# Shaping a helical minibinder for a Chloroflexota protein

The target is a NADH:ubiquinone oxidoreductase 30kDa subunit domain-containing protein from Chloroflexota, and the starting design is a 65-residue minibinder with three helices. Every structure and effect described here comes from a model, and none has been checked by experiment.

Target sequence: MASTIGALGAAEAVLKPFATAINRPQPERLEVNIHPDNLLAAVRALVDESWGYLSAIVGLDRPAQLAAEGMSQPESAIDVLYLFCSGAAVVTLRITLSYSQAVIPTISGIAPTAMLYEWELREMFGVEVVGLRVTGHLILADDWPAGVYPLRKSFTGFNQPVAGAEGA

Starting binder: SDELERKAIKLGLEIFKELNGENNEESIEREIEVFKYILELYEDDPEQVELIVRANEIILEKLRR

Structure prediction before any mutation:
């Protein structure tokens, strides 16, 4: 635990210049919210310190819903989580993207294993990854309809009308 | 289901091993915990877990060619 606390403290110090929010959801986890424009700098800062390794990149679809009484309605978003690990310590870089600007830069020049996760993210969530140099589909059939993203919550199969990104 | 989630974790770990190549027991135990965390993010949508399992199967088949 002492080495984990130290590792998280080091990562926090490295990431703080880029953070819009910092949270400790559990003793072994640090979550840092980062604006997309700072993603590359944040990843490079971790890697330059030799802080751990990239474990995964995960997309989360958070479509707008009716707000609870008295609350403002949340905006539809896609979160992209970059999980880095060092021993028991897990650092999550959380990027929040609006549906209209779901764009991130590739980090594959810094962390080469990111390329596979980024390819999956693009296909399954419709996130544009600038600089990702792969073409075609990793997962989906070659004739998969454009604009249909299976891990968006609006996806219910092919019964929905062809009308932008909203579900049927 | 617990069985579907276990399968998703196993496939995610196999993909991680294909990408990283090394059998480091500590990092493997850590990756299992990371994939459990990832699945908790989806736990209220079992259809997404089914899609993740199928996607992971396809990815793994391609990595092993």
């Amino acid at each position: 635990m002492a080495s984990t606390i130290g590792a998280l403290g080091a990562a926090e110090a490295v990431l703080k210049p880029f953070a819009t929010a910092i949270n400790r959801p559990q003793p072994e986890r640090l979550e840092v919210n980062i604006h997309p424009d700072n993603l590359l700098a944040a990843v490079r800062a971790l890697v330059d310190e030799s802080w751990g390794y990239l474990s995964a990149i995960v997309g989360l679809d958070r479509p707008a819903q009716l707000a609870a009484e008295g609350m403002s309605q949340p905006e539809s978003a896609i979160d992209v989580l970059y999980l880095f690990c060092s021993g028991a310590a897990v650092v999550t870089l959380r990027i929040t993207l609006s549906y209209s600007q779901a764009v991130i830069p590739t980090i594959s020049g810094i962390a080469p294993t990111a390329m596979l996760y980024e390819w999956e993210l693009r296909e399954m969530f419709g996130v544009e990854v600038v600089g990702l140099r792969v073409t075609g589909h990793l997962i989906l059939a070659d004739d998969w309809p454009a604009g249909v993203y299976p891990l968006r919550k609006s996806f219910t199969g092919f019964n929905q009308p062809v009308a932008g990104a909203e579900g049927a | 289901s617990d069985e579907l989630e276990r399968k998703a974790i196993k496939l995610g770990l196999e993909i991680f091993k294909e990408l990283n190549g090394e059998n480091n027991e500590e990092s493997i135990e850590r990756e299992i915990e990371v994939f459990k965390y990832i699945l908790e993010l989806y736990e209220d949508d079992p259809e997404q877990v089914e899609l993740i399992v199928r996607a992971n199967e396809i990815i793994l088949e391609k990595l092993r060619r």

The binder's first helix sets Phe16 against the target's Tyr53, and Leu19 against its Leu116 and Tyr117. The second lies across the target's strands, with Arg30 and Glu31 at one end and Leu41 and Tyr42 at the other. The third runs along target loops carrying Leu138, Ile139 and Leu151.

Each round makes substitutions in the template, the best binder so far. A variant is carried forward only if it improves on that template.

## Round 1: position 42

With threonine in place of Tyr42, the binder is predicted to bind much more weakly. The tyrosine rests on the target's Val58 and Leu60 and hydrogen-bonds to the backbone of its Gly59. The variant has no reliable placement, probably because threonine is too short to do either job.

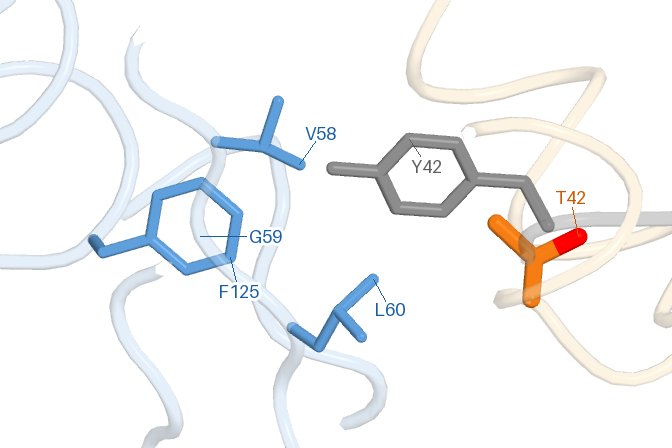
Threonine (new, orange) in place of binder Tyr42 (old, gray), with target Val58, Gly59 and Leu60 in blue. Dashes in these pictures mark polar contacts in a single prediction; the description keeps to bonds found in a majority of the models.

## Round 2: positions 48 and 62

Glutamate replaces Gln48 and isoleucine replaces Lys62, and predicted binding is far weaker. The original residues hydrogen-bond to the target's backbone, at Leu151 and Leu138 respectively. Neither new side chain can donate such a bond, but with no trustworthy pose the cause stays uncertain.

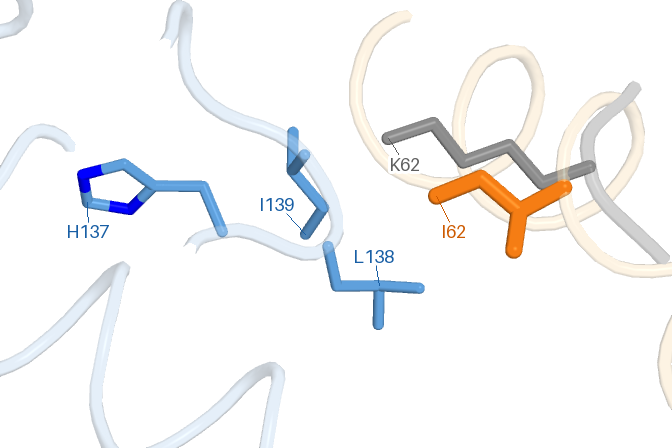
Isoleucine in place of Lys62, overlaid on the template's pose, beside target His137, Leu138 and Ile139.

## Round 3: position 41

Isoleucine in place of Leu41 gives a binder predicted to bind much more weakly. Leucine nestles against the target's Leu60, whereas isoleucine only grazes its Leu81. The two are isomers, so shape is the likely issue: isoleucine branches closer to the backbone.

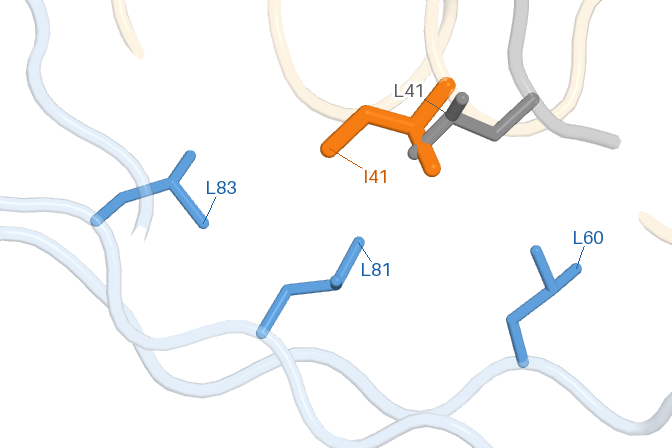
Isoleucine in place of Leu41, near target Leu60, Leu81 and Leu83.

## Round 4: position 48

Methionine in place of Gln48 leaves predicted binding about the same. It still touches the target's Leu151 but gives up the backbone hydrogen bond, while binder Ile38 gains contact with target Leu83. That bond appears dispensable when nonpolar contact remains. The template keeps glutamine.

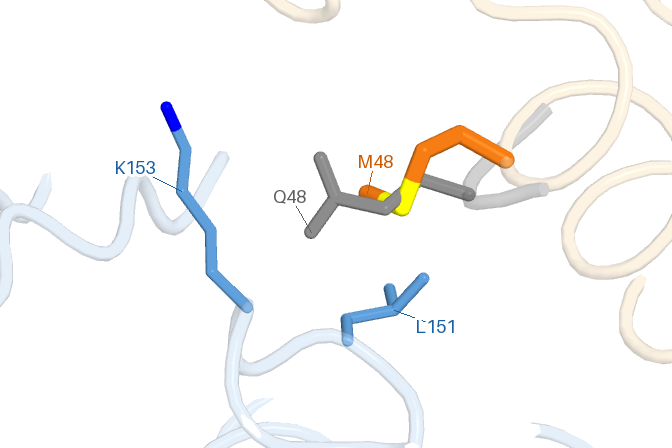
Methionine in place of Gln48, beside target Leu151 and Lys153.

## Round 5: positions 16 and 37

With tyrosine in place of Phe16 and tryptophan in place of Tyr37, the design is expected to bind more weakly. Position 16 still meets the target's Tyr53. Tryptophan keeps target Arg29 but loses Leu83, which binder Ile38 picks up. These small shifts don't reveal which substitution is costly.

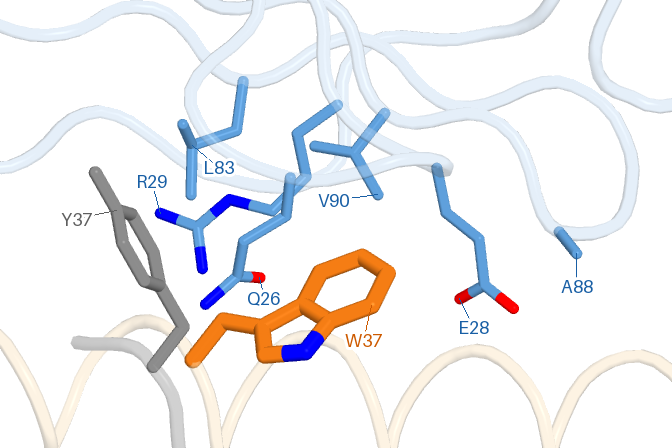
Tryptophan in place of Tyr37, near target Arg29, Leu83 and Val90.

## Round 6: positions 30, 42 and 59

Valine replaces Arg30, glutamate replaces Tyr42 and threonine replaces Ile59, and the result is predicted to bind far more weakly. Valine retains the target's Cys85 and Ala88 but not the hydrogen bond to Gly87. Glutamate merely skims the tyrosine's site. Threonine holds target Leu116 while losing Glu120, Leu138 and Ile139. Any of these losses could contribute.

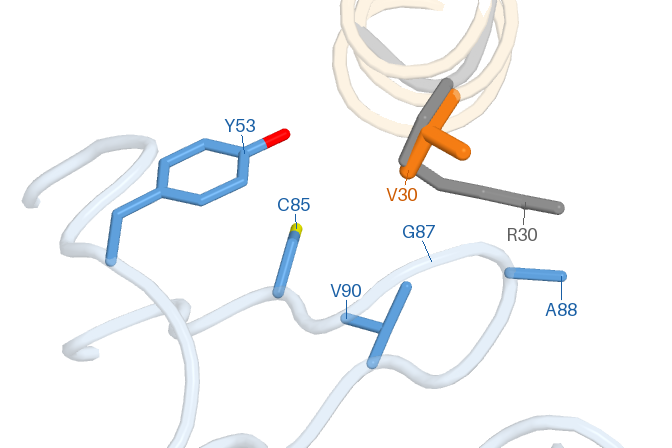
Valine in place of Arg30, near target Cys85, Gly87 and Ala88.

## Round 7: positions 30 and 31

Isoleucine in place of Arg30, with valine in place of Glu31, is predicted to bind much more weakly. Both still touch the target, but the hydrogen bonds to its Gly87, Tyr53 and Ser55 disappear. New nonpolar contacts with target Leu83 and Leu116 apparently cannot make up for leaving those polar groups unpartnered.

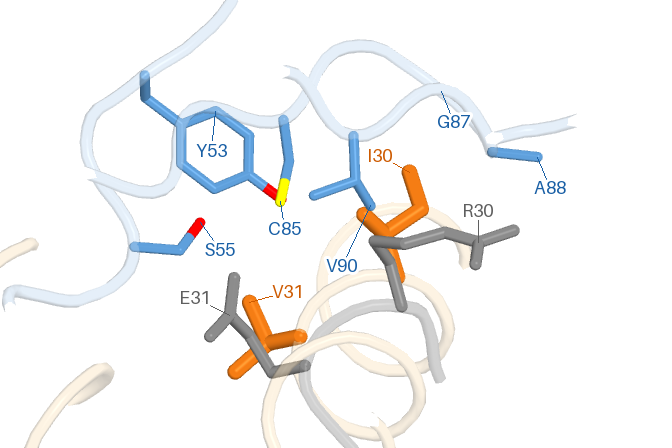
Isoleucine in place of Arg30 and valine in place of Glu31, near target Tyr53, Ser55 and Gly87.

## Round 8: positions 16 and 55

Leucine replaces Phe16 and proline replaces Ala55, and predicted binding weakens sharply. No dependable pose emerges. Leucine removes the ring that meets the target's Tyr53, and proline may distort the third helix where it faces target Ile139.

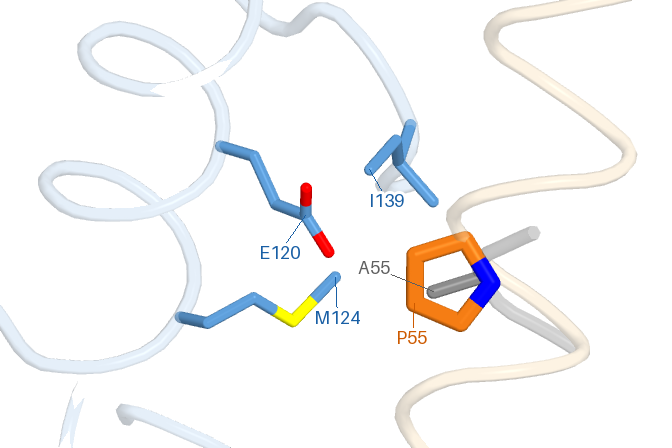
Proline in place of binder Ala55, near target Glu120, Met124 and Ile139.

## Round 9: positions 51 and 56

With isoleucine in place of Leu51 and glutamine in place of Asn56, the binder is predicted to bind more tightly. Isoleucine keeps the target's Pro150, Leu151 and Phe155 and also reaches Phe158. Asparagine only brushed target Glu120, and glutamine has no lasting partner. Binder Lys62 adds a hydrogen bond to the backbone of target His137. Fuller nonpolar packing may help, though neither substitution is tested alone. Both enter the template.

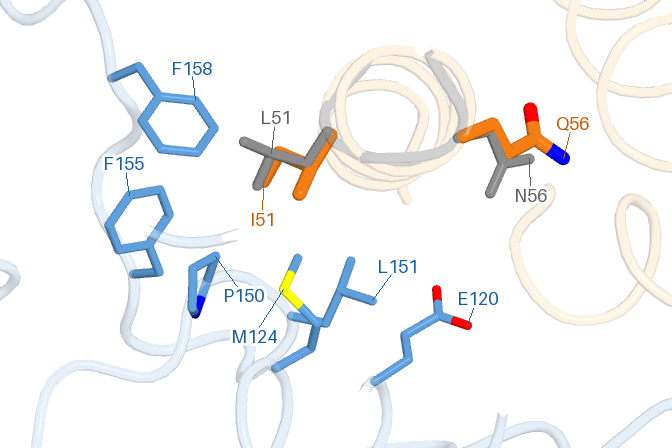
Isoleucine in place of Leu51 and glutamine in place of Asn56, with target Glu120, Leu151, Phe155 and Phe158.

## Round 10: positions 16, 30 and 42

Leucine in place of Phe16, lysine in place of Arg30 and isoleucine in place of Tyr42 give much weaker predicted binding. The variant cannot be placed with confidence. Arginine touches only the target's Gly87 in this template, so the lost rings, which met target Tyr53, Val58 and Leu60, are the likelier suspects.

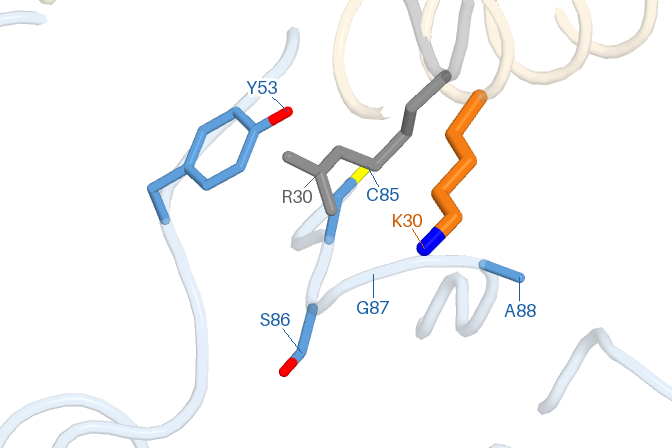
Lysine in place of Arg30, near target Cys85, Gly87 and Ala88.

## Round 11: position 30

Glutamine in place of Arg30 is predicted to bind more tightly. Where arginine just leaned on the target's Gly87, glutamine lies against Cys85 and Ala88 and hydrogen-bonds to the Ala88 backbone. A shorter, neutral side chain seems to suit this loop, even though binder Tyr37 loses target Leu83. The variant becomes the template.

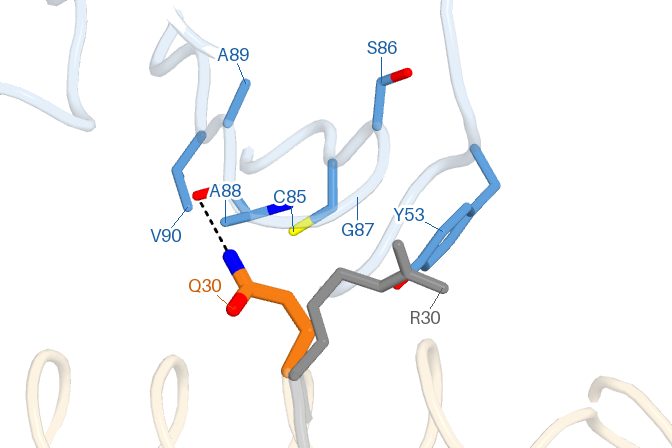
Glutamine in place of Arg30, beside target Cys85, Gly87 and Ala88.

## Round 12: positions 34 and 55

Isoleucine replaces Val34 and leucine replaces Ala55, and the design is expected to bind more weakly. Isoleucine firms up faint contacts with the target's Ser55 and Cys85, while leucine trades target Ile139 for Met124, Leu151 and Phe158. The binder shifts, and its second helix gains polar contacts, but Phe16 and Leu19 lose their partners. The added bulk may lever the first helix away.

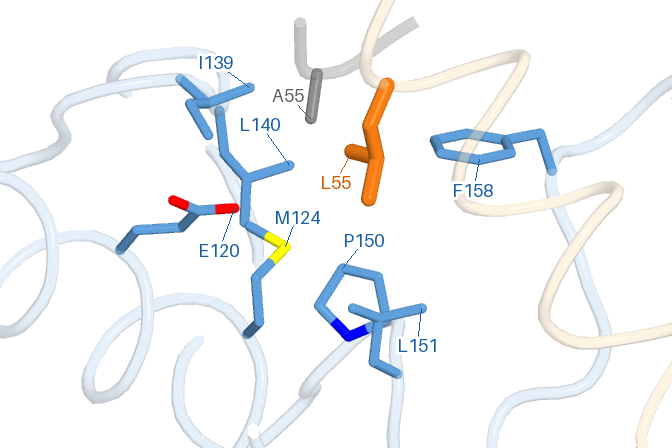
Leucine in place of binder Ala55, among target Met124, Ile139, Leu151 and Phe158.

## Round 13: position 30

With leucine in place of Gln30, the binder is predicted to bind far more weakly. Leucine still meets the target's Cys85 and Ala88 but cannot hydrogen-bond to the backbone. That loss may contribute, as may a poor fit for its branched tip. Contacts gained with target Tyr53 and Leu83 do not compensate.

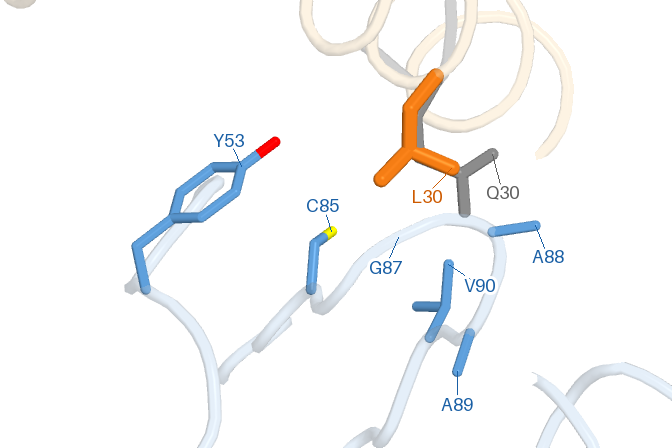
Leucine in place of Gln30, beside target Cys85 and Ala88.

## Round 14: positions 20, 30 and 42

Histidine replaces Asn20, tryptophan replaces Gln30 and glutamate replaces Tyr42, and predicted binding is much weaker. No credible pose is found. Asparagine had only marginal contact with the target's Thr113, but tryptophan may crowd its Ala88 loop, and glutamate offers a charge to its nonpolar Val58 and Leu60.

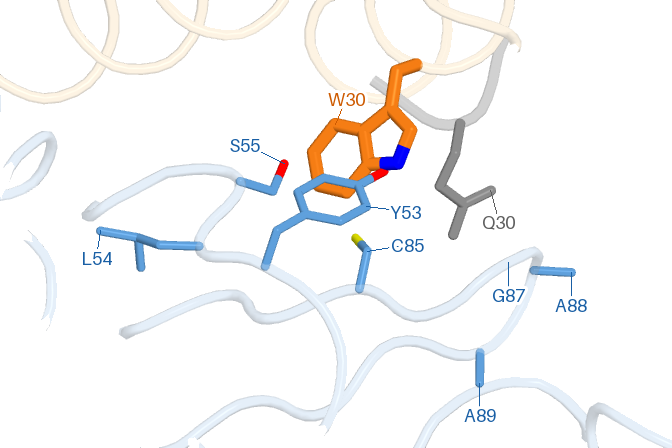
Tryptophan in place of Gln30, overlaid on the template's pose, near target Cys85, Gly87 and Ala88.

## Round 15: positions 27, 31 and 56

Isoleucine in place of Ser27, glutamine in place of Glu31 and histidine in place of Gln56 yield a design predicted to bind more tightly. Isoleucine offers the target's Tyr53 more nonpolar surface than serine did. Glutamine hydrogen-bonds to target Tyr53 and Ser55, where this template's glutamate bonded only to Ser55. Histidine gives position 56 a hydrogen bond to target Glu120, and binder Asp45 gains a salt bridge with target Lys153. The credit cannot be divided, and all three are carried forward.

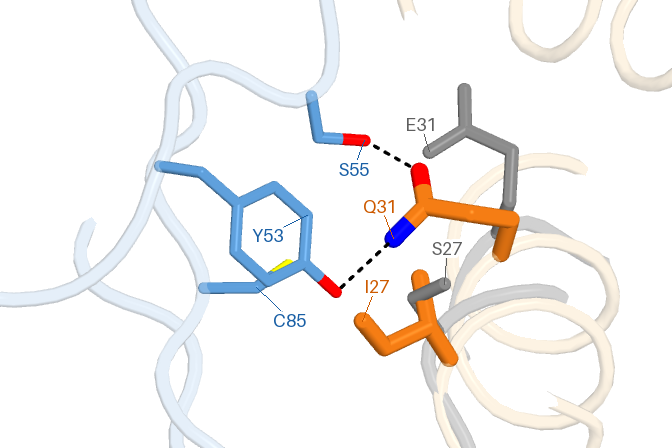
Glutamine in place of Glu31 and isoleucine in place of Ser27, beside target Tyr53 and Ser55.

## Round 16: positions 30 and 37

Methionine in place of Gln30, with tryptophan in place of Tyr37, is predicted to bind about as tightly as the template. Methionine touches the target's Ala88 but loses Cys85 and the hydrogen bond. Tryptophan adds target Leu81 to Arg29 and Leu83. Gains may offset losses, or unbranched methionine may fit better than leucine did. Neither is kept.

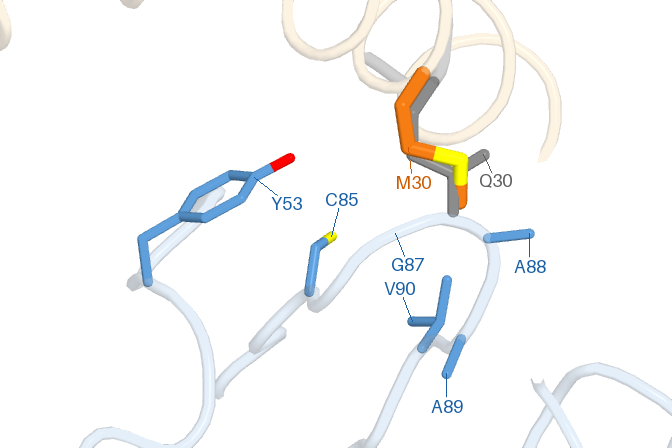
Methionine in place of Gln30, near target Cys85 and Ala88.

## Round 17: positions 16, 31 and 42

Isoleucine replaces both Phe16 and Tyr42 while glutamate replaces Gln31, and the binder is expected to bind far more weakly. Glutamate preserves the hydrogen bonds to the target's Tyr53 and Ser55. The isoleucines only graze target Tyr117 and Leu60, and binder Gln30 loses its backbone bond. The missing rings again look like the main problem.

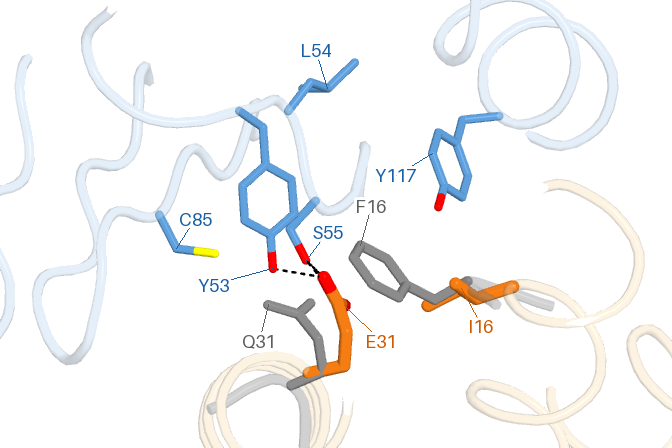
Glutamate in place of Gln31 and isoleucine in place of Phe16, with target Tyr53, Ser55 and Tyr117.

## Round 18: positions 52, 59 and 62

With methionine in place of Ile52 and leucine in place of both Ile59 and Lys62, predicted binding is weaker. Methionine nearly loses the target's Leu151, Leu59 drops target Glu120, and Leu62 touches target Leu138 without lysine's hydrogen bond. Binder Gln30 also loses its bond to target Ala88. Several modest losses may be adding up.

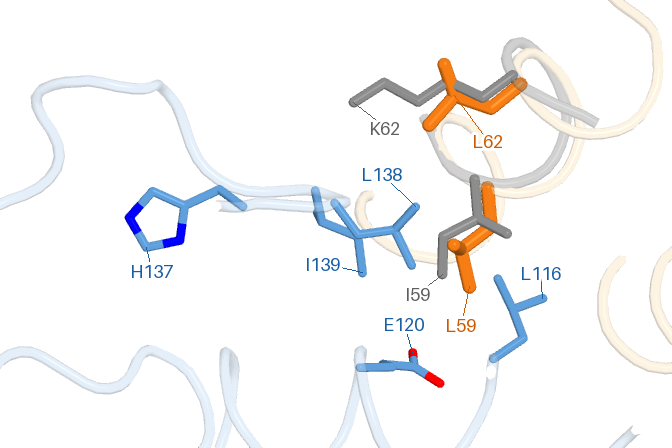
Leucine in place of both Ile59 and Lys62, near target Leu116, Glu120, Leu138 and Ile139.

## Round 19: positions 30, 42 and 48

Arginine in place of Gln30, tryptophan in place of Tyr42 and glutamate in place of Gln48 give a variant predicted to bind more weakly. Tryptophan reproduces the tyrosine's contacts, but arginine lacks the bond to the target's Ala88. Glutamate leaves target Leu151 for a salt bridge with Lys153, while binder Asp45 loses its own bridge to that lysine. The new charge pair thus seems only an exchange.

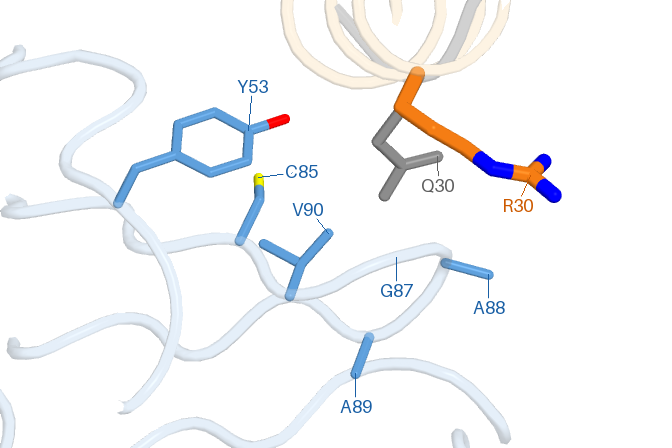
Arginine in place of Gln30, near target Cys85, Gly87 and Ala88.

## The final design

The best design is the template from round 15, with Ile27, Gln30, Gln31, Ile51 and His56 in place of the starting residues. It is predicted to bind much more tightly than the start, with a confidently modelled interface.

Final binder: SDELERKAIKLGLEIFKELNGENNEEIIEQQIEVFKYILELYEDDPEQVEIIVRAHEIILEKLRR

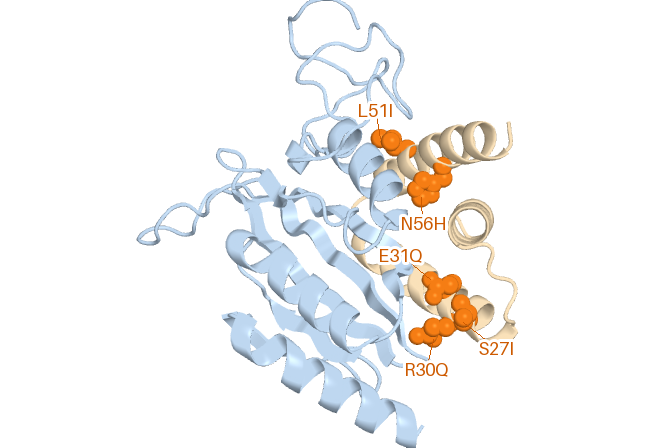
The final complex, with the target pale blue, the binder pale orange and side chains that differ from the start as orange spheres.

## What this target wants

Along the target's strands, the predictions favor a large aromatic at binder position 42 that covers Val58 and Leu60 and hydrogen-bonds to Gly59, with leucine beside it at 41. Around the target's Tyr53, they favor the combination of Phe16, Ile27 and a hydrogen-bonding residue at 31. Glutamine is the best-supported choice at 30, facing the target's Ala88 loop.

On the third helix, the favored design sets Ile51 and Ile52 against the target's Leu151, and Ala55, Ile58 and Ile59 against its Ile139. Binder Leu19 covers target Leu116 and Tyr117. Polar links run from binder Asp45, His56 and Lys62 to target Lys153, Glu120 and the Leu138 backbone, while position 48 accepts glutamine or methionine.

The clearest things to avoid are threonine at 42, isoleucine at 41 and leucine at 30, each predicted to be very costly on its own. Losing the ring at 16, or putting bulk or proline at 55, also looks unfavorable, though that evidence comes only from combined substitutions.